The target is a cold shock protein with the sequence: MATGTVDFFNDTGGYGFIDTEDSDEDVFFHMEDIDGPDLEEGQEVEFEIEQADKGPRAKNLTRL

The starting nanobody, numbered sequentially along its chain, is: QVQLVETGGGLVQPGGSLRLSCTASGFPISKSTMNWVRQAPGKGLEWLSGITGREGKIYYADSVKGRFTISRDNAKNTLYLQMNSLQPDDTAVYFCAKGPLFLSEYLSLEEQLYYWGQGTQVTVSS

Co-folded model of the target and the binder:
């Protein structure tokens, strides 16, 4: 389990990035990966990092 | 509020050097992946260099490797690009931008680099 802060969220595009100490780069998420209430920029979140060939991706994002 | 401000552009002769600065507000560059990108007249965006956040890993495009050096001063929250051996085809608007180095297959460069400065003009001409 990783924690971080939603740094950017494009509601129209359905994607965003999380700033976290658990990755050297910002972690991409898609809105389909949000588990529960919607998110906004500045929101603290808990998530799982899925390592993929194209970089890390967040899964199971929940509000803290 | 996130803000990126580039300075240091100008007119320089071929073979000359410039150092660009990008001062950030609203976030610490020491924890962020930061990038330099340029756009030549009538051309698309060209990624030049990046430095990853906490580990500080540095990467360069082949077109500038050996001539350009990225660095940062975390105390001043400022990113730098030292440009040497400049040639006329280096003429462009130079941007600093925040975002990851790996391009998503689902996002353009402009989408993946999600915070941008306004750019600074560099002109290399006799």
């Amino acid at each position: 389990m990783a924690t971080g802060t939603v740094d950017f969220f494009n509601d129209t595009g359905g994607y965003g990035f999380i700033d976290t100490e658990d990755s050297d780069e910002d972690v991409f998420f898609h809105m389909e990966d949000i588990d529960g209430p919607d998110l906004e920029e500045g929101q603290e979140v808990e998530f799982e990092i899925e390592q993929a060939d194209k970089g890390p991706r967040a899964k199971n994002l929940t509000r803290l | 509020q996130v803000q990126l401000v580039e300075t240091g552009g100008g007119l320089v002769q071929p073979g000359g050097s410039l150092r660009l600065s990008c001062t950030a507000s609203g976030f610490p560059i020491s924890k962020s992946t930061m990038n330099w990108v340029r756009q030549a007249p009538g051309k698309g965006l060209e990624w030049l260099s990046g430095i990853t956040g906490r580990e500080g890993k540095i990467y360069y495009a082949d077109s500038v490797k050996g001539r350009f050096t990225i660095s940062r001063d975390n105390a001043k929250n400022t990113l730098y690009l030292q440009m040497n051996s400049l040639q006329p085809d280096d003429t462009a608007v130079y941007f600093c931008a925040k975002g990851p180095l790996f391009l998503s297959e689902y996002l353009s460069l402009e989408e993946q680099l999600y915070y941008w400065g306004q750019g600074t003009q560099v002109t290399v001409s006799s």

None of these binders has been made or assayed, and all structures and binding effects are predictions.

Round 1 combines Arg54Ser with Tyr114Phe and leaves predicted binding about the same. In CDR2, serine gives up the arginine's salt bridge to target Asp19 but adds a hydrogen bond to target Asp24. In CDR3, phenylalanine still lies against target Asp7, Phe8 and Phe17, without the tyrosine's hydrogen bonds to Asp7 and Asp26. Binder Lys98 also loses its salt bridge to target Asp26. The starting design remains the template, the best design so far.

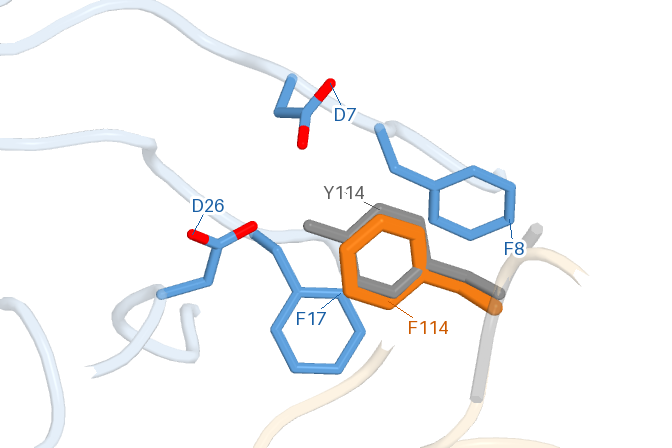
Tyr114Phe is shown with the old side chain in gray, the new one in orange, and target Asp7, Phe8, Phe17 and Asp26 in blue. In every panel, a dashed line is a polar contact in that particular model; some don't hold up in repeat predictions, and the text doesn't count them.

In round 2, Arg54Lys with Glu55Asp is disfavored by the calculation. In the template, Arg54 touches target Asp19, Thr20, Glu21 and Asp24, and Glu55 rests against that same Asp24. Both substitutions preserve charge while shortening the side chain, but the variant cannot be placed reliably, so the cause is unclear.

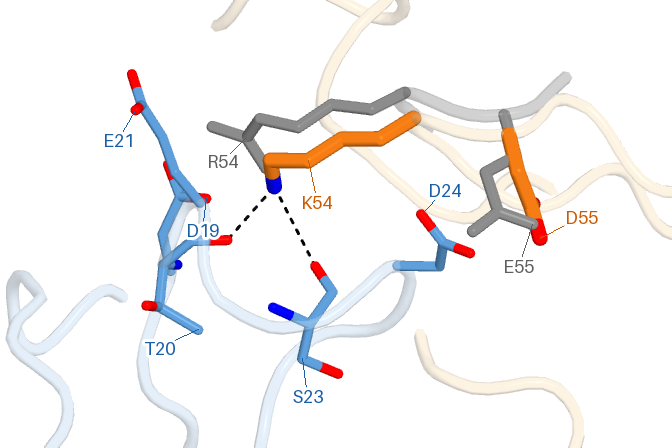
Arg54Lys and Glu55Asp are shown with target Asp19, Thr20, Glu21 and Asp24.

Round 3 pairs Leu103Ile with Tyr114Phe and is expected to enhance affinity. Neither leucine nor isoleucine at binder position 103 holds a steady contact. Phe114 again keeps its packing against target Phe8 and Phe17, while the tyrosine's hydrogen bonds and the bridge from binder Lys98 to target Asp26 disappear. These contacts do not explain the gain. Both substitutions enter the template.

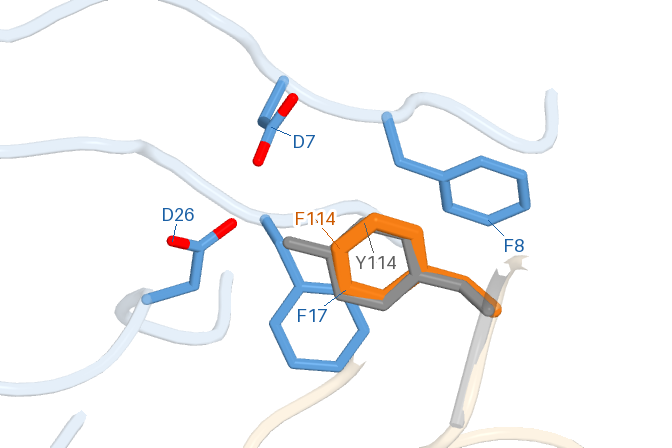
Tyr114Phe is shown with target Asp7, Phe8, Phe17 and Asp26.

Thr52Lys, Leu101Tyr and Gln112Glu, in round 4, give a far poorer predicted binder. The template's Thr52 hydrogen-bonds to target Asp24, its Leu101 backbone bonds to target Glu25, and its Gln112 grazes target Phe17. No dependable complex emerges. Larger side chains may crowd the two acidic target residues, although the three effects cannot be separated.

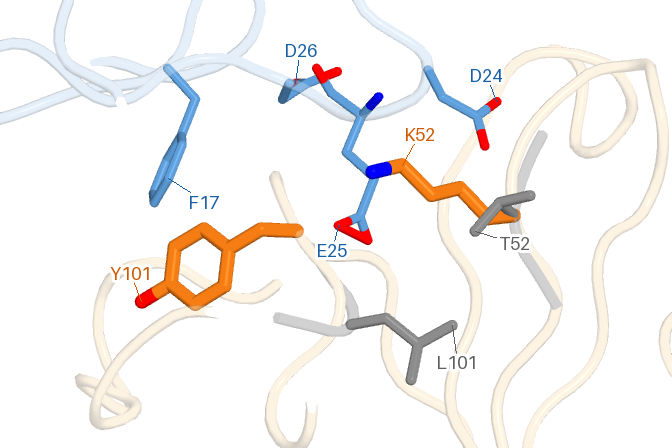
Thr52Lys and Leu101Tyr are overlaid on the template's pose near target Phe17, Asp24, Glu25 and Asp26.

Round 5 introduces Glu55Arg, Pro100Gly and Phe102Tyr, which are strongly disfavored by the calculation. Arginine would seem to relieve the repulsion between binder Glu55 and target Asp24. Glycine, however, removes a rigid proline ring that sits against target Phe17 and Glu25, and may loosen CDR3. Binder Phe102 has only marginal contact with target Glu25. The variant's placement is uncertain, and no single substitution can be blamed.

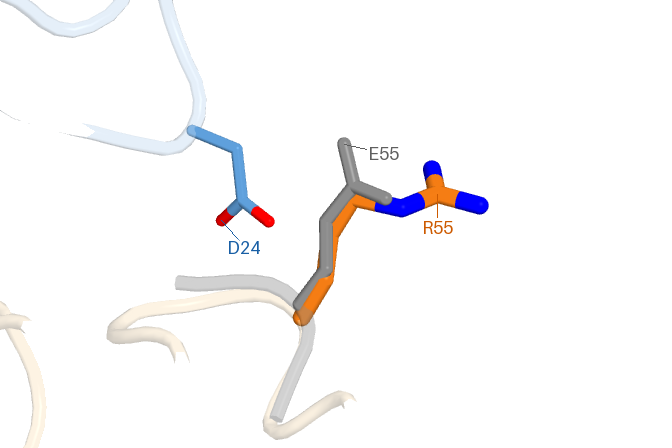
Glu55Arg is overlaid on the template's pose beside target Asp24.

In round 6, Gln112Arg alone is expected to help. Arginine, like glutamine, only brushes target Phe17, so the effect appears indirect. Binder Ile103 now meets target Phe28, which binder Tyr106 leaves, and forms a backbone-to-backbone hydrogen bond with target Lys54. Binder Arg54 gains a similar bond with target Asp24. Arg112 is carried forward.

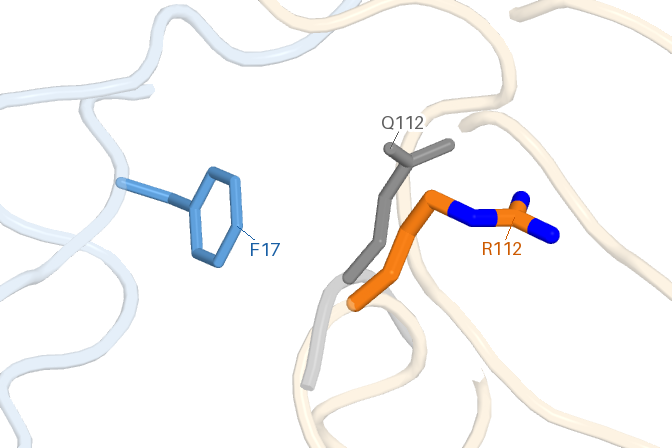
Gln112Arg is shown with target Phe17.

Round 7 combines Thr52Tyr with the reversion Phe114Tyr and is expected to reduce affinity sharply. Tyr114 recovers its hydrogen bonds to target Asp7 and Asp26. Tyr52, however, lacks the threonine's hydrogen bond to target Asp24, and binder Arg54 loses its backbone bonds to that residue. The bulky ring at position 52 plausibly disturbs the close fit of CDR2.

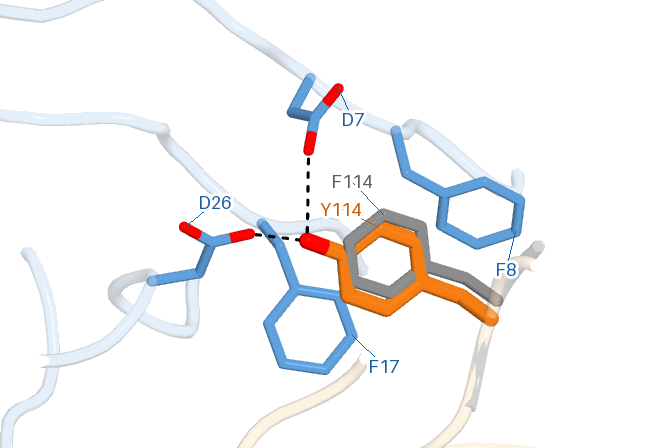
Phe114Tyr is shown with target Asp7, Phe8, Phe17 and Asp26.

Ser104Gly, in round 8, yields a poorer predicted binder. Serine lightly touches target Phe28, Ala52 and Lys54 through Arg57, whereas glycine holds no steady contact. Binder Glu105 shifts from target Phe28 to target Lys54, binder Tyr106 returns to Phe28, and binder Arg54 loses a backbone bond to target Asp24. Added flexibility may let the loop settle differently in this template.

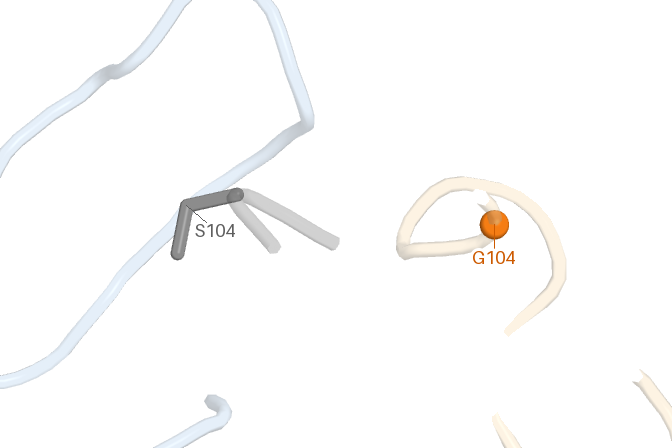
Ser104Gly is shown with the template overlaid on the new pose and no target residue near enough to draw.

Round 9 makes Leu107Gln, Glu111Arg and Tyr115Arg, and the calculation strongly disfavors the set. In the template, Leu107 covers target Tyr15 and Phe28, Glu111 leans on target Tyr15, and Tyr115 contacts target Phe8 and the Asp7 backbone. The variant has no reliable binding mode. Polar replacements for leucine and tyrosine probably suit this aromatic surface poorly.

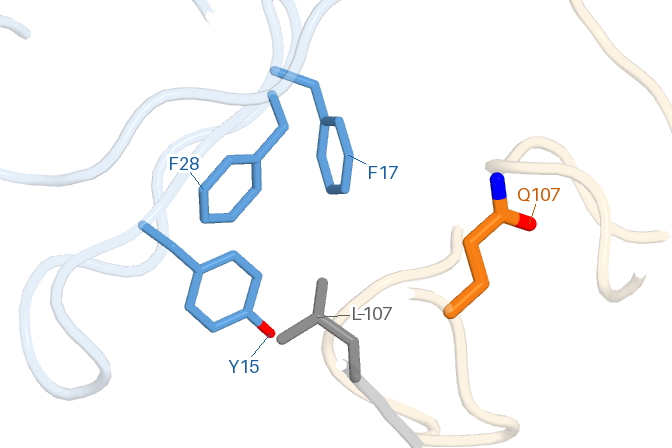
Leu107Gln is overlaid on the template's pose near target Tyr15, Phe17 and Phe28.

In round 10, Gly53Lys with Ser104Phe is expected to hurt considerably. Lysine forms salt bridges to target Asp19 and Asp26, and phenylalanine reaches target Phe17, Phe28 and Lys54, where the old residues make only light contacts. Yet binder Thr33 and Thr52 stop packing against target Glu25, and binder Arg54 loses a backbone bond to target Asp24. The new contacts seem to come at the cost of a more valuable fit.

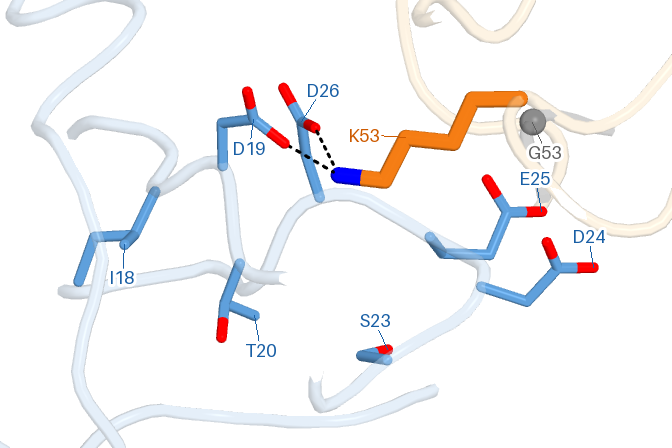
Gly53Lys is shown with target Asp19, Asp24, Glu25, Asp26 and their neighbors.

Round 11, with Thr33Arg and Ile103His, produces a much poorer predicted binder. The nanobody adopts a different pose. In CDR1, the threonine's hydrogen bond to target Glu25 gives way to salt bridges with target Asp19 and Asp26, while histidine loses the isoleucine's hold on target Phe28 and Lys54. Again, extra charge pairs apparently fail to compensate.

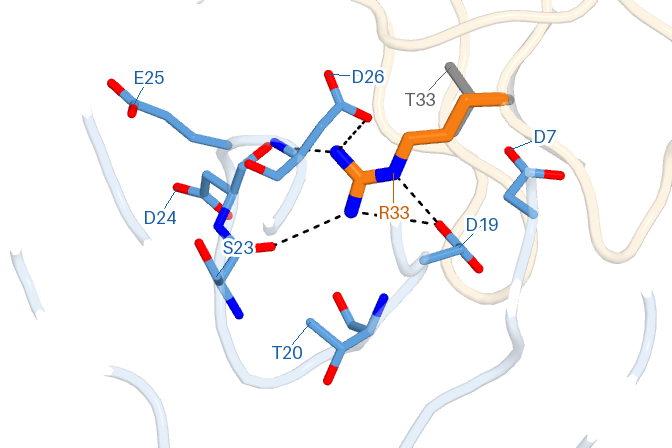
Thr33Arg is shown near target Asp7, Asp19, Glu25 and Asp26, with the template overlaid on the new pose.

Leu101Asn, in round 12, is strongly disfavored by the calculation. Leucine bonds to target Glu25 through its backbone, which asparagine could also do, yet no trustworthy complex results. The hydrophobic side chain may instead support the shape of CDR3.

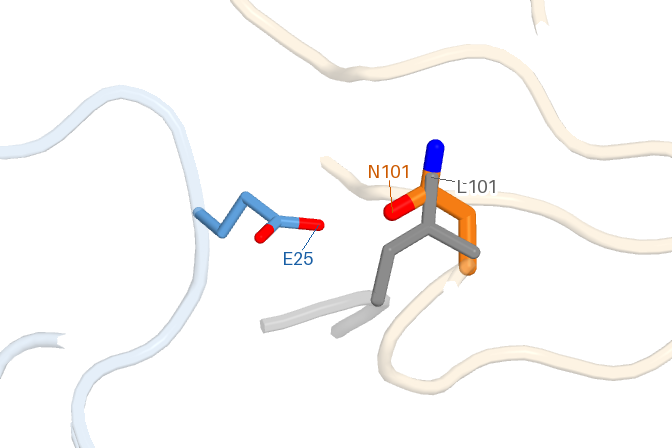
Leu101Asn is overlaid on the template's pose beside target Glu25.

Round 13 tries Leu101Arg, which is expected to reduce affinity greatly. Despite a charge complementary to target Glu25, this variant also cannot be positioned with confidence. The results for both polar replacements suggest that leucine's shape or hydrophobicity matters.

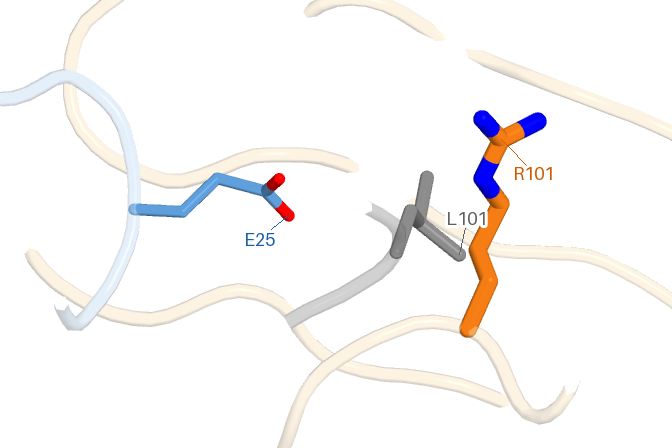
Leu101Arg is overlaid on the template's pose beside target Glu25.

In round 14, the reversion Ile103Leu is expected to hurt. Leucine loses the packing against target Phe28 and the backbone bond to target Lys54, which it now only skims. Binder Glu105 also leaves Phe28. Isoleucine branches closer to the backbone and may steady the loop, which could also account for round 3.

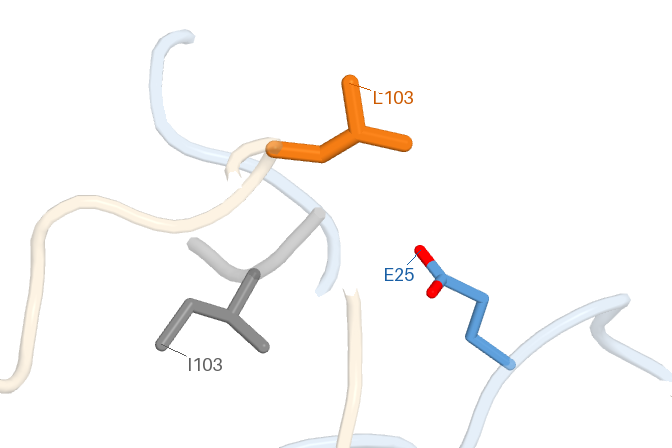
Ile103Leu is shown near target Glu25, with the template overlaid on the new pose.

Gly53Asn, in round 15, is disfavored by the calculation. Glycine scarcely contacts target Asp24, whereas asparagine rests against it and adds a backbone hydrogen bond, so the contacts do not explain the result. Together with round 10, it suggests that this turn prefers glycine.

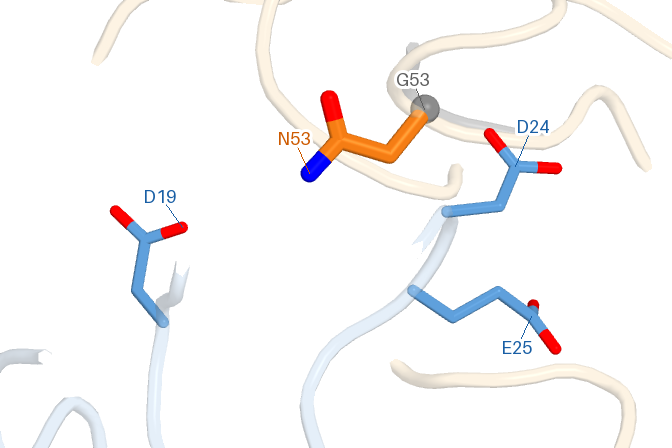
Gly53Asn is shown with target Asp19, Asp24 and Glu25.

Round 16 joins Thr52His to Glu55Arg and gives a far poorer predicted binder. Both original residues hydrogen-bond to target Asp24, Glu55 through its backbone, and the variant finds no well-defined placement. Every larger residue tried at position 52 accompanies a large predicted loss, as does arginine at 55, although neither position is changed alone.

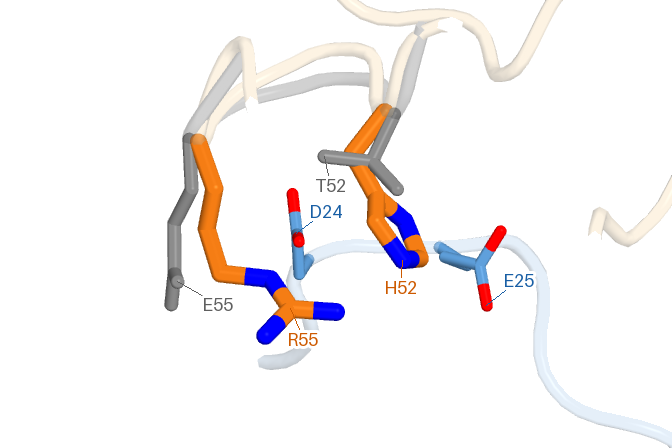
Thr52His and Glu55Arg are overlaid on the template's pose near target Asp24 and Glu25.

In round 17, Arg54Lys, Ser104Gly and Tyr106Asn are together expected to enhance affinity. Binder Lys54 keeps the salt bridge to target Asp19 and adds a hydrogen bond to the target's Thr20 backbone. Gly104 forms backbone hydrogen bonds with target Pro56 and Arg57. Asn106 bonds to the target's own Lys54, whereas tyrosine has no stable contact. Since Ser104Gly alone is disfavored, its effect appears to depend on context, perhaps because the smaller Asn106 lets the loop approach more closely. All three substitutions are kept.

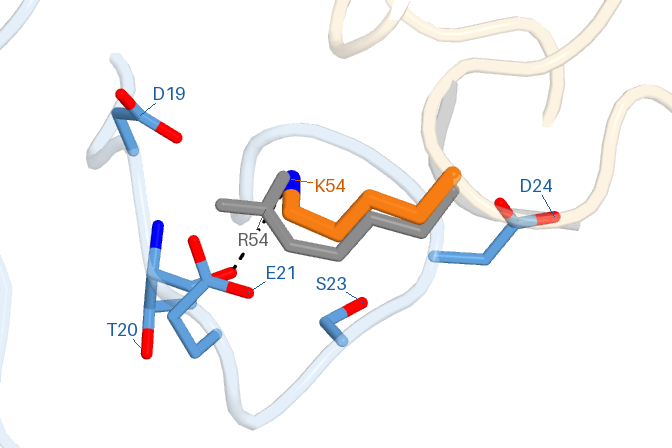
Arg54Lys is shown with target Asp19, Thr20, Glu21 and Asp24.

This design is the best overall and a far better predicted binder than the start, with a confidently modelled interface. It carries Arg54Lys, Leu103Ile, Ser104Gly, Tyr106Asn, Gln112Arg and Tyr114Phe.

Its sequence is: QVQLVETGGGLVQPGGSLRLSCTASGFPISKSTMNWVRQAPGKGLEWLSGITGKEGKIYYADSVKGRFTISRDNAKNTLYLQMNSLQPDDTAVYFCAKGPLFIGENLSLEERLFYWGQGTQVTVSS

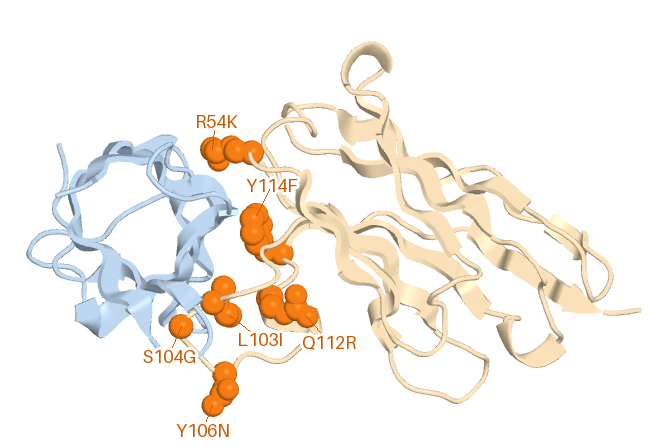
The final complex shows the target in pale blue, the binder in pale orange, and side chains that differ from the start as orange spheres.

Along the target's acidic stretch from Asp19 to Asp26, the predictions favor a close, hydrogen-bonded fit. The binder supplies it with small Thr33, Thr52 and Gly53, a lysine or arginine at 54 facing target Asp19, the Glu55 backbone, and nonpolar Pro100 and Leu101. Binder Lys98 pairs with target Asp7. Over target Phe8, Tyr15, Phe17 and Phe28, the predictions favor hydrophobic cover from binder Ile103, Leu107, Phe114 and Tyr115, with Arg112 apparently helping indirectly. Beside target Lys54 to Arg57, they favor binder Gly104 and Asn106, as introduced together with binder Lys54. They disfavor polar residues at 101, leucine at 103, and combinations that enlarge the small CDR1 and CDR2 residues or strip the hydrophobic cover, even when added positive charge looks complementary to the target.